# Side-chain swaps in a minibinder against a resolvase-like protein

## The starting design

The starting design was a 78-residue minibinder of four helices, modelled against a resolvase-like protein from Actinomycetes. All structures and binding effects described here were computed, and none was measured.

Target sequence: MPPVTCDPRSPRDTHPRTRCSIRVGLYQRWPTLRESDHLQTYVASQPGWHIALRSSDYASGGTLKRPGLQRILAAARSGDIDVLVVNHLYSLSRRTQHLAFVLSELTSRGVRVVSAADPALDTETAHGLFLVRVVTAVAEIEQTGAVADRRDRRRHEQLSGDESPLAG

Starting binder sequence: MRELIRNARRPSEDDLRRALPQLLKLFEQMEAEAEPDDGEPNAVRDRLMAMLRRAFAAGAPDSEIRRLFVEFLEDISQ

The predicted pose of the binder on its target:
Amino acid sequence: MPPVTCDPRSPRDTHPRTRCSIRVGLYQRWPTLRESDHLQTYVASQPGWHIALRSSDYASGGTLKRPGLQRILAAARSGDIDVLVVNHLYSLSRRTQHLAFVLSELTSRGVRVVSAADPALDTETAHGLFLVRVVTAVAEIEQTGAVADRRDRRRHEQLSGDESPLAG
Amino acid sequence: MRELIRNARRPSEDDLRRALPQLLKLFEQMEAEAEPDDGEPNAVRDRLMAMLRRAFAAGAPDSEIRRLFVEFLEDISQ
């Protein structure tokens, strides 16, 4: 039935023009008919959501050079989608550094990210946003290199050099 | 990072209880898809996974998991 009817269960401080019409991007890597049907059903179960963009890749999750993913990122940059739905977050990437980059790009553009298979992974919720921040922090520390070496050096320094100066 | 530790937006114990198992599952799924041409393993991620697995296997209460997680964040931020 028409999207003019708003679901009262979700009365957010939303944009006045599209409170009940939420533009959804779908992204799949190595899509199957079963997964596509599952994602479509998931979106249909969400009040006010409609699929505005479907994008997919037959490509490794180890690279960001995937045309389908780049279309999603471009749509986010242009403000053309409000929510990105994937089946699993790792569809965006299997590498922590790349996943952190994609999630950061989407969230900085105000695009909500939701995993249909694990709906607790939802960047609109406090716990979902927290998860993204942890992924980002892990990626940043790993990117600076030798974090394990730095921790090992500090532990050796602590053991050999006055690790507990607080005898007071 | 340090903002994550000090930020008033730190999740409640209930949010941690919901998020951390899903984070571990996510990292396990990413690890399972690793391919021979991937770069170095993510040592920080592996340490977090090990901490979470240990805490969950021990049946640690949510408050202890939060404490361990905050300590982990402080340790990796040094």

The binder's second helix ran along the target from H127, past L131 and V134, to Y90 and R94. The acidic loop after it faced the target's R94, and the third helix began beside the target's V138, I141 and E142. The first and fourth helices lay against the target stretch from F130 to I141.

Each round applied one or two swaps to the template, meaning the best design up to that point, and was compared with it. Swaps always name binder residues.

## Round 1: V44H/R47K

V44, in the binder's third helix, rested against the target's V138 and I141 and made a backbone hydrogen bond to E142. R47, in the same helix, had no lasting contact with the target. V44H/R47K was evaluated, and the predicted verdict was a loss.

H44 kept only the contact with the target's I141, while K47 stayed unengaged. A flat, polar ring may fit this mostly hydrophobic spot less well than a compact valine, but the two swaps could not be judged separately.

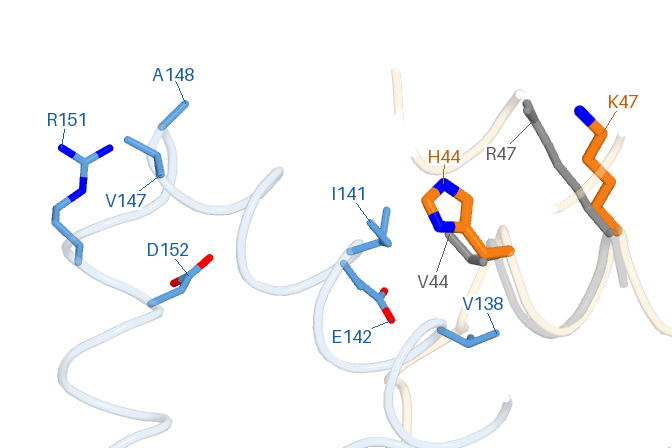
V44H/R47K near the target's V138, I141, E142, R151 and D152, with old side chains in gray, new ones in orange and target residues in blue. Here and below, any dashes link polar atoms that lie close in one sampled model; only those that persist from model to model count as bonds in the text.

## Round 2: R47Y/F69W

The binder's unengaged R47 became tyrosine, and F69, which reached from the fourth helix to the target's F130 and V134, became tryptophan. In the modelled complex, the R47Y/F69W variant bound less favorably than the template.

W69 touched the same target residues, and Y47 found no partner. Binder D14 gained a hydrogen bond to the target's H127, and binder L20 replaced L16 against F130. Binder L26 lost the target's L99, and V44 lost its backbone bond to E142. The larger ring may have shifted the helices, although R47Y could also have been responsible.

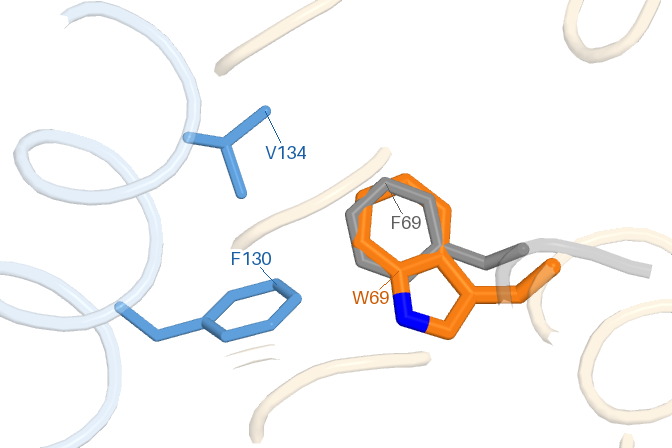
F69W beside the target's F130 and V134.

## Round 3: Q78T

Q78, the binder's last residue, only grazed the target's R150. Judged against the template, Q78T conferred essentially no change in predicted binding.

T78 made no persistent contact, and binder L4 picked up the target's V134 without evident benefit. A loose chain end probably had little to lose.

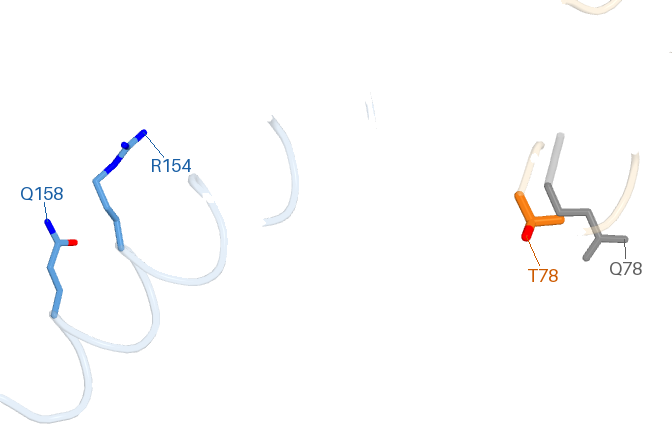
Q78T with the target's R154 and Q158.

## Round 4: Q78H

The same terminal glutamine, with its faint touch on the target's R150, was swapped for histidine. According to the prediction, Q78H made the binder no better or worse at holding the target.

H78 did not engage the target either. The similar results for a small hydroxyl side chain and an aromatic one suggested a tolerant position.

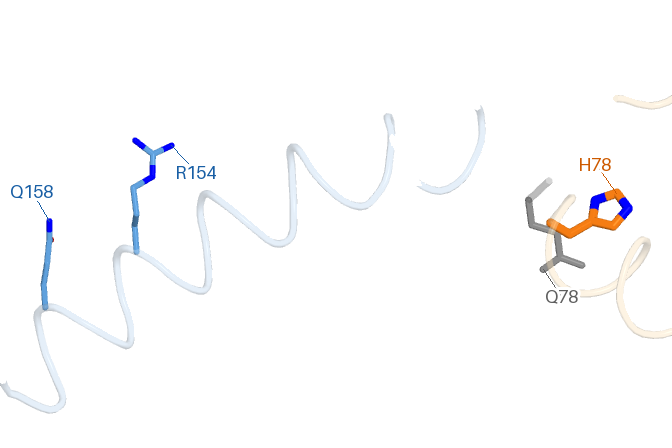
Q78H with the target's R154 and Q158.

## Round 5: E33Y

E33, at the end of the binder's second helix, formed a salt bridge with the target's R29, lay against Y90 and R94, and made a backbone hydrogen bond to R94. E33Y was assessed, and the computed verdict was a loss.

Y33 preserved the contacts with the target's Y90 and R94 but, being uncharged, gave up the salt bridge. Binder E35 and D38 gained contacts with the target's S60 and R95, respectively. Meanwhile binder L26 lost Y90, and binder A43 and V44 lost their backbone bonds to E142. The missing charge and the extra bulk were both plausible causes.

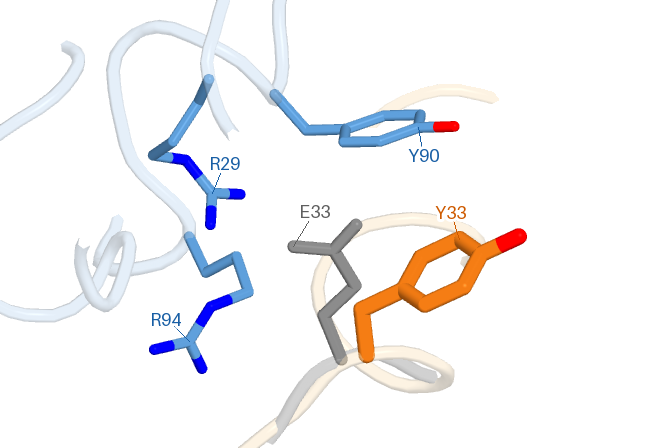
E33Y among the target's R29, Y90 and R94.

## Round 6: M30Q/Q78E

M30, in the binder's second helix, nestled among the target's R94, R95, T96 and L99, while Q78 brushed R150. In the modelled complex, the M30Q/Q78E variant bound far less favorably than the template.

Q30 kept the target's R94 and hydrogen-bonded to T96, but no longer touched R95 or L99. E78 had no partner. Binder F27 lost the target's V135, and binder R45 lost its own hydrogen bond to T96. Given the earlier tolerance at position 78, the likelier cause was a polar amide in a site suited to methionine's flexible, nonpolar chain.

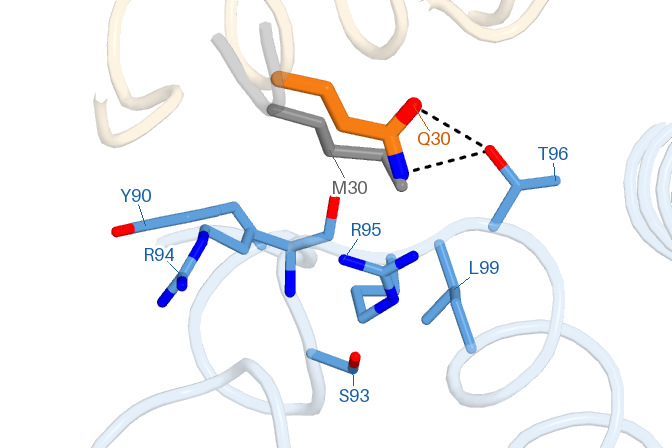
M30Q among the target's R94, R95, T96 and L99.

## Round 7: M30Q/Q78I

Binder M30 was again swapped out of its site between the target's R94 and L99, and the peripheral Q78 became isoleucine. Relative to the template, M30Q/Q78I conferred greatly diminished predicted binding.

Q30 touched the target's R94 and hydrogen-bonded to both T96 and the backbone of S93, while I78 stayed free. Binder F27 and R45 lost the same contacts as before, and binder D15 replaced L16 against the target's F130. Similar losses with very different terminal residues pointed to M30Q, though it was never tested alone. New hydrogen bonds apparently could not repay the lost hydrophobic packing.

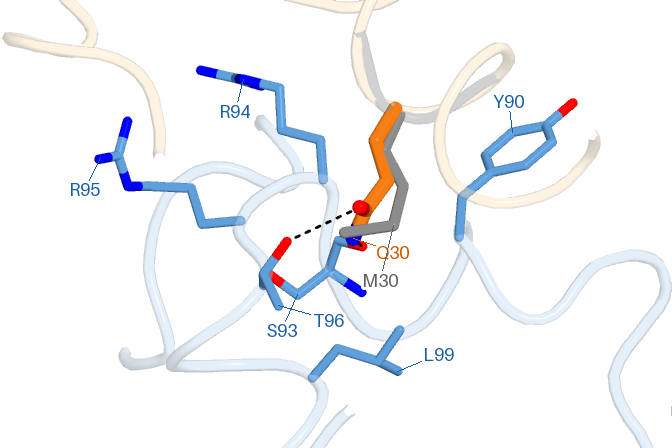
M30Q with the target's S93, R94, T96 and L99.

## Round 8: Q29K/E35S

The binder's Q29, in the second helix, leaned on the target's Y90, and E35, in the following loop, lay along R94 and formed a salt bridge with it. The prediction was that Q29K/E35S left the binder about equally good at holding the target, so the template stayed.

K29 still met the target's Y90, whereas S35 hardly reached R94. The salt bridge from binder K25 to the target's D118 also disappeared, as did the bond from binder R45 to T96. These interactions may have been dispensable, unless the lysine compensated in a way the contacts did not show.

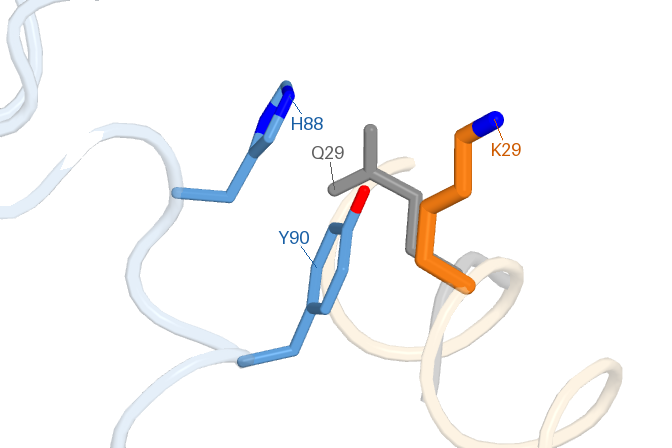
Q29K beside the target's H88 and Y90.

## Round 9: D38Y

D38, in the binder's acidic loop, formed a salt bridge with the target's R94. D38Y was evaluated, and the predicted verdict was a large loss.

Y38 did not settle on the target, and binder E35 lost its hold on R94 too. A new salt bridge from binder E40 to the target's R95 did not make up for this. The short, negative aspartate probably both paired with the arginine and helped position the surrounding loop.

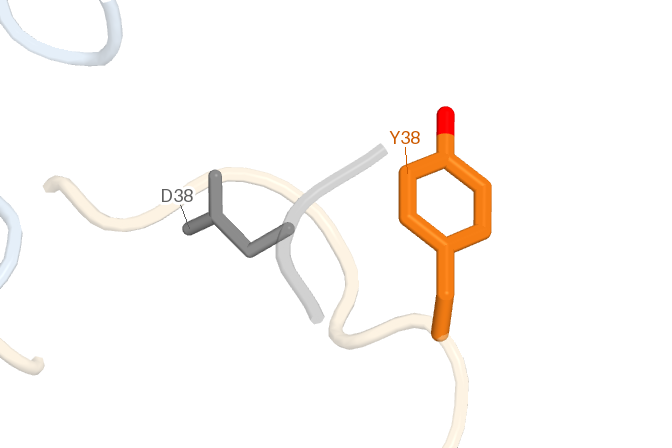
D38Y with the old binder laid onto the new pose and no target residue close enough to be drawn.

## Round 10: V44L

Binder V44, seated against the target's V138 and I141 and bonded through its backbone to E142, became leucine. In the modelled complex, the V44L variant bound less favorably than the template.

L44 touched the target's I141 and E142 but lost V138 and the backbone bond, as histidine had. Since leucine is also hydrophobic, the site seemed to select for valine's size and its branching close to the backbone.

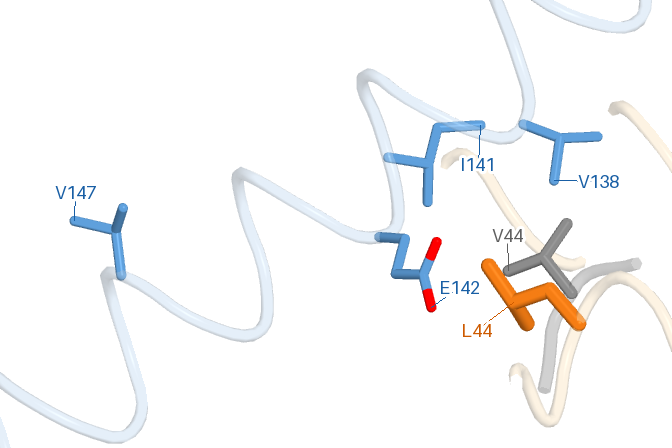
V44L beside the target's V138, I141 and E142.

## Round 11: R47M

R47, in the binder's third helix and without a regular target partner, was swapped on its own. Judged against the template, R47M conferred diminished predicted binding.

M47 was equally unengaged, and the only change was a new contact between binder L4 and the target's V134. The contacts did not explain the loss. The result did mean that the position 47 swaps might have contributed to the losses in rounds 1 and 2.

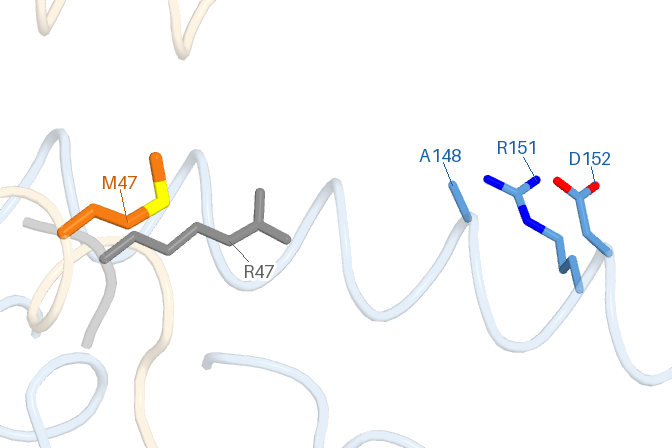
R47M near the target's A148, R151 and D152.

## Round 12: N7E/R18L

N7, in the binder's first helix, just skimmed the target's R133, and R18, in the second, lay against H127. According to the prediction, N7E/R18L made the binder better at holding the target, and the variant became the template.

E7 formed a salt bridge with the target's R133 and also touched F130, while L18 kept H127. Binder L4, D15 and E40 gained the target's V134, A126 and R95, respectively. Binder P11 came away from F130, and binder N42 and A43 lost E142. Glutamate's length and charge plausibly suited R133, and leucine may have offered H127 a better nonpolar surface, but neither swap was isolated.

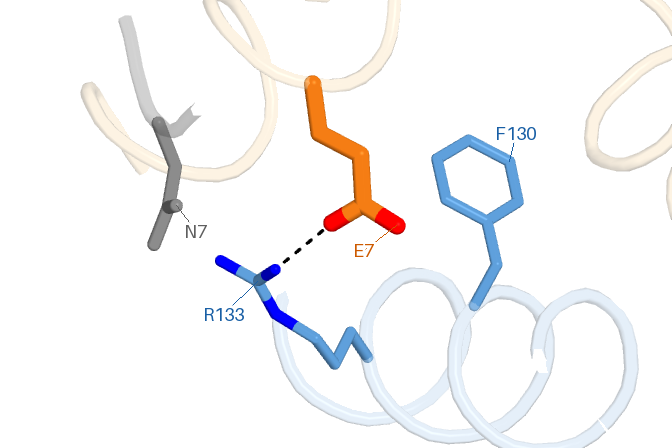
N7E beside the target's F130 and R133, with the old binder laid onto the new pose.

## Round 13: E35M/D38R

In the template, now carrying N7E/R18L, the binder's loop residues E35 and D38 both formed salt bridges with the target's R94. E35M/D38R was assessed, and the computed verdict was a large loss.

M35 scarcely met the target's R94, and R38 had no partner, although binder N42 gained a hydrogen bond to T96. Removing both acids and adding a positive charge near the target's arginines was probably unfavorable. Rounds 8 and 9 suggested that position 38 mattered more, without proving it for this pair.

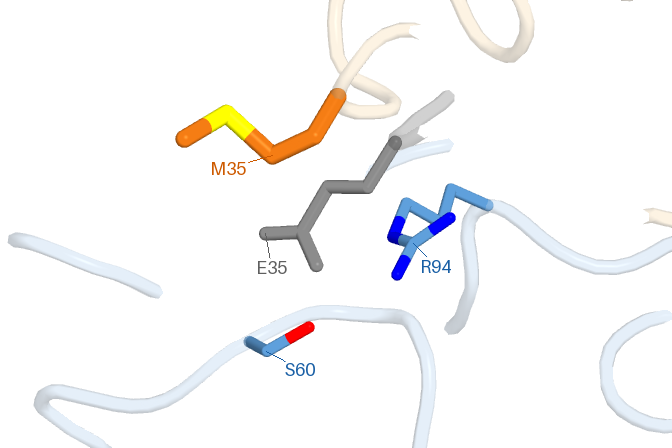
E35M with the target's S60 and R94.

## Round 14: D38N/V44P

Binder D38 was paired with the target's R94, and binder V44 touched V138, I141 and E142, with its backbone bond to E142 intact. In the modelled complex, the D38N/V44P variant bound far less favorably than the template.

N38, similar to aspartate in shape but uncharged, lost the salt bridge. P44 kept the target's I141 and E142 but lost V138 and the backbone bond, which fitted proline's lack of an amide hydrogen. Binder E40 lost the target's R95, and binder M1 gained A137. Both positions had been sensitive before, so either swap or both could have done the damage.

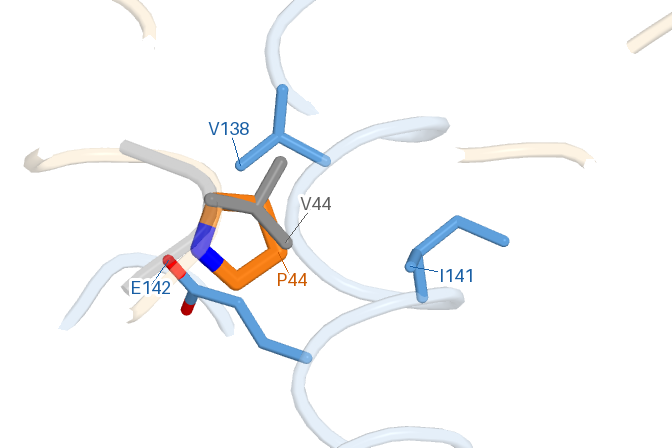
V44P beside the target's V138, I141 and E142.

## Round 15: P11I

P11, in the loop between the binder's first two helices, had touched the target's F130 in the starting design but no longer did in the template. Compared with that template, P11I conferred improved predicted binding, and it was kept.

I11 rested against the target's F130, as did binder A8. Binder E7 lay more closely along R133, and binder D15 traded its contact with A126 for a hydrogen bond to H127. Isoleucine probably gave the aromatic ring a larger hydrophobic partner, and removing proline may also have let the loop adjust.

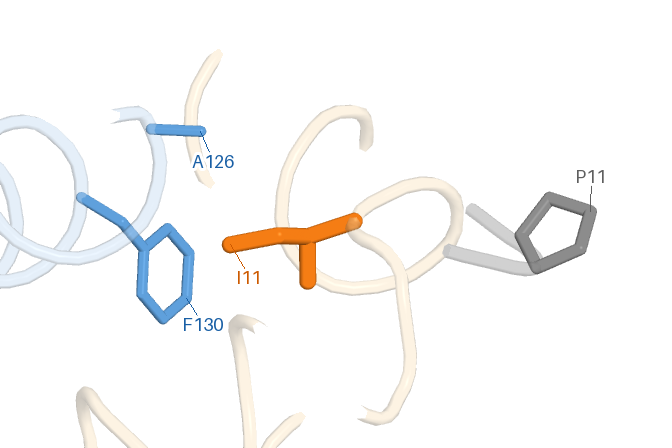
P11I near the target's A126 and F130, with the old binder laid onto the new pose.

## The final design

The best design carried N7E/P11I/R18L. It was predicted to bind far better than the starting design, and its interface was modelled with confidence.

Final binder sequence: MRELIREARRISEDDLRLALPQLLKLFEQMEAEAEPDDGEPNAVRDRLMAMLRRAFAAGAPDSEIRRLFVEFLEDISQ

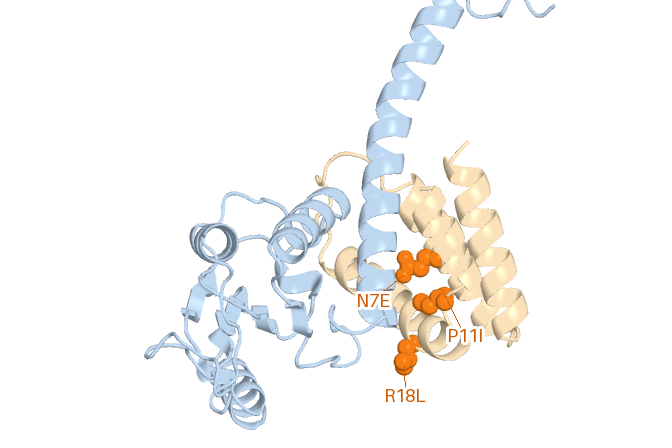
The whole final complex, with the target in pale blue, the binder in pale orange and the N7E/P11I/R18L side chains as orange spheres.

## What this target wants from a binder

The predictions favored nonpolar cover around the target's F130, supplied by binder L4, A8, I11, L16 and F69, with isoleucine preferred to proline at position 11. They also favored, as a pair, glutamate at binder position 7 facing the target's R133 and leucine at 18 against H127. Binder L23, L26 and F27 formed a hydrophobic middle to the interface but were never swapped.

Around the target's R29, R94 and R95, the models favored acids at binder positions 33 and especially 38, alongside methionine at 30 reaching the target's L99. At binder position 44 they favored valine, which alone among the residues tried kept both the target's V138 and the backbone bond to E142. Arginine was preferred at 47 for no visible reason. Position 78 appeared tolerant, as did 29 and 35 in the Q29K/E35S pair.

The predictions argued against removing the negative charge at binder position 33 or 38, putting a polar amide at 30, or using a larger side chain at 44. Proline at 44 and tryptophan at 69 were also suspect, though each was tried only alongside another swap.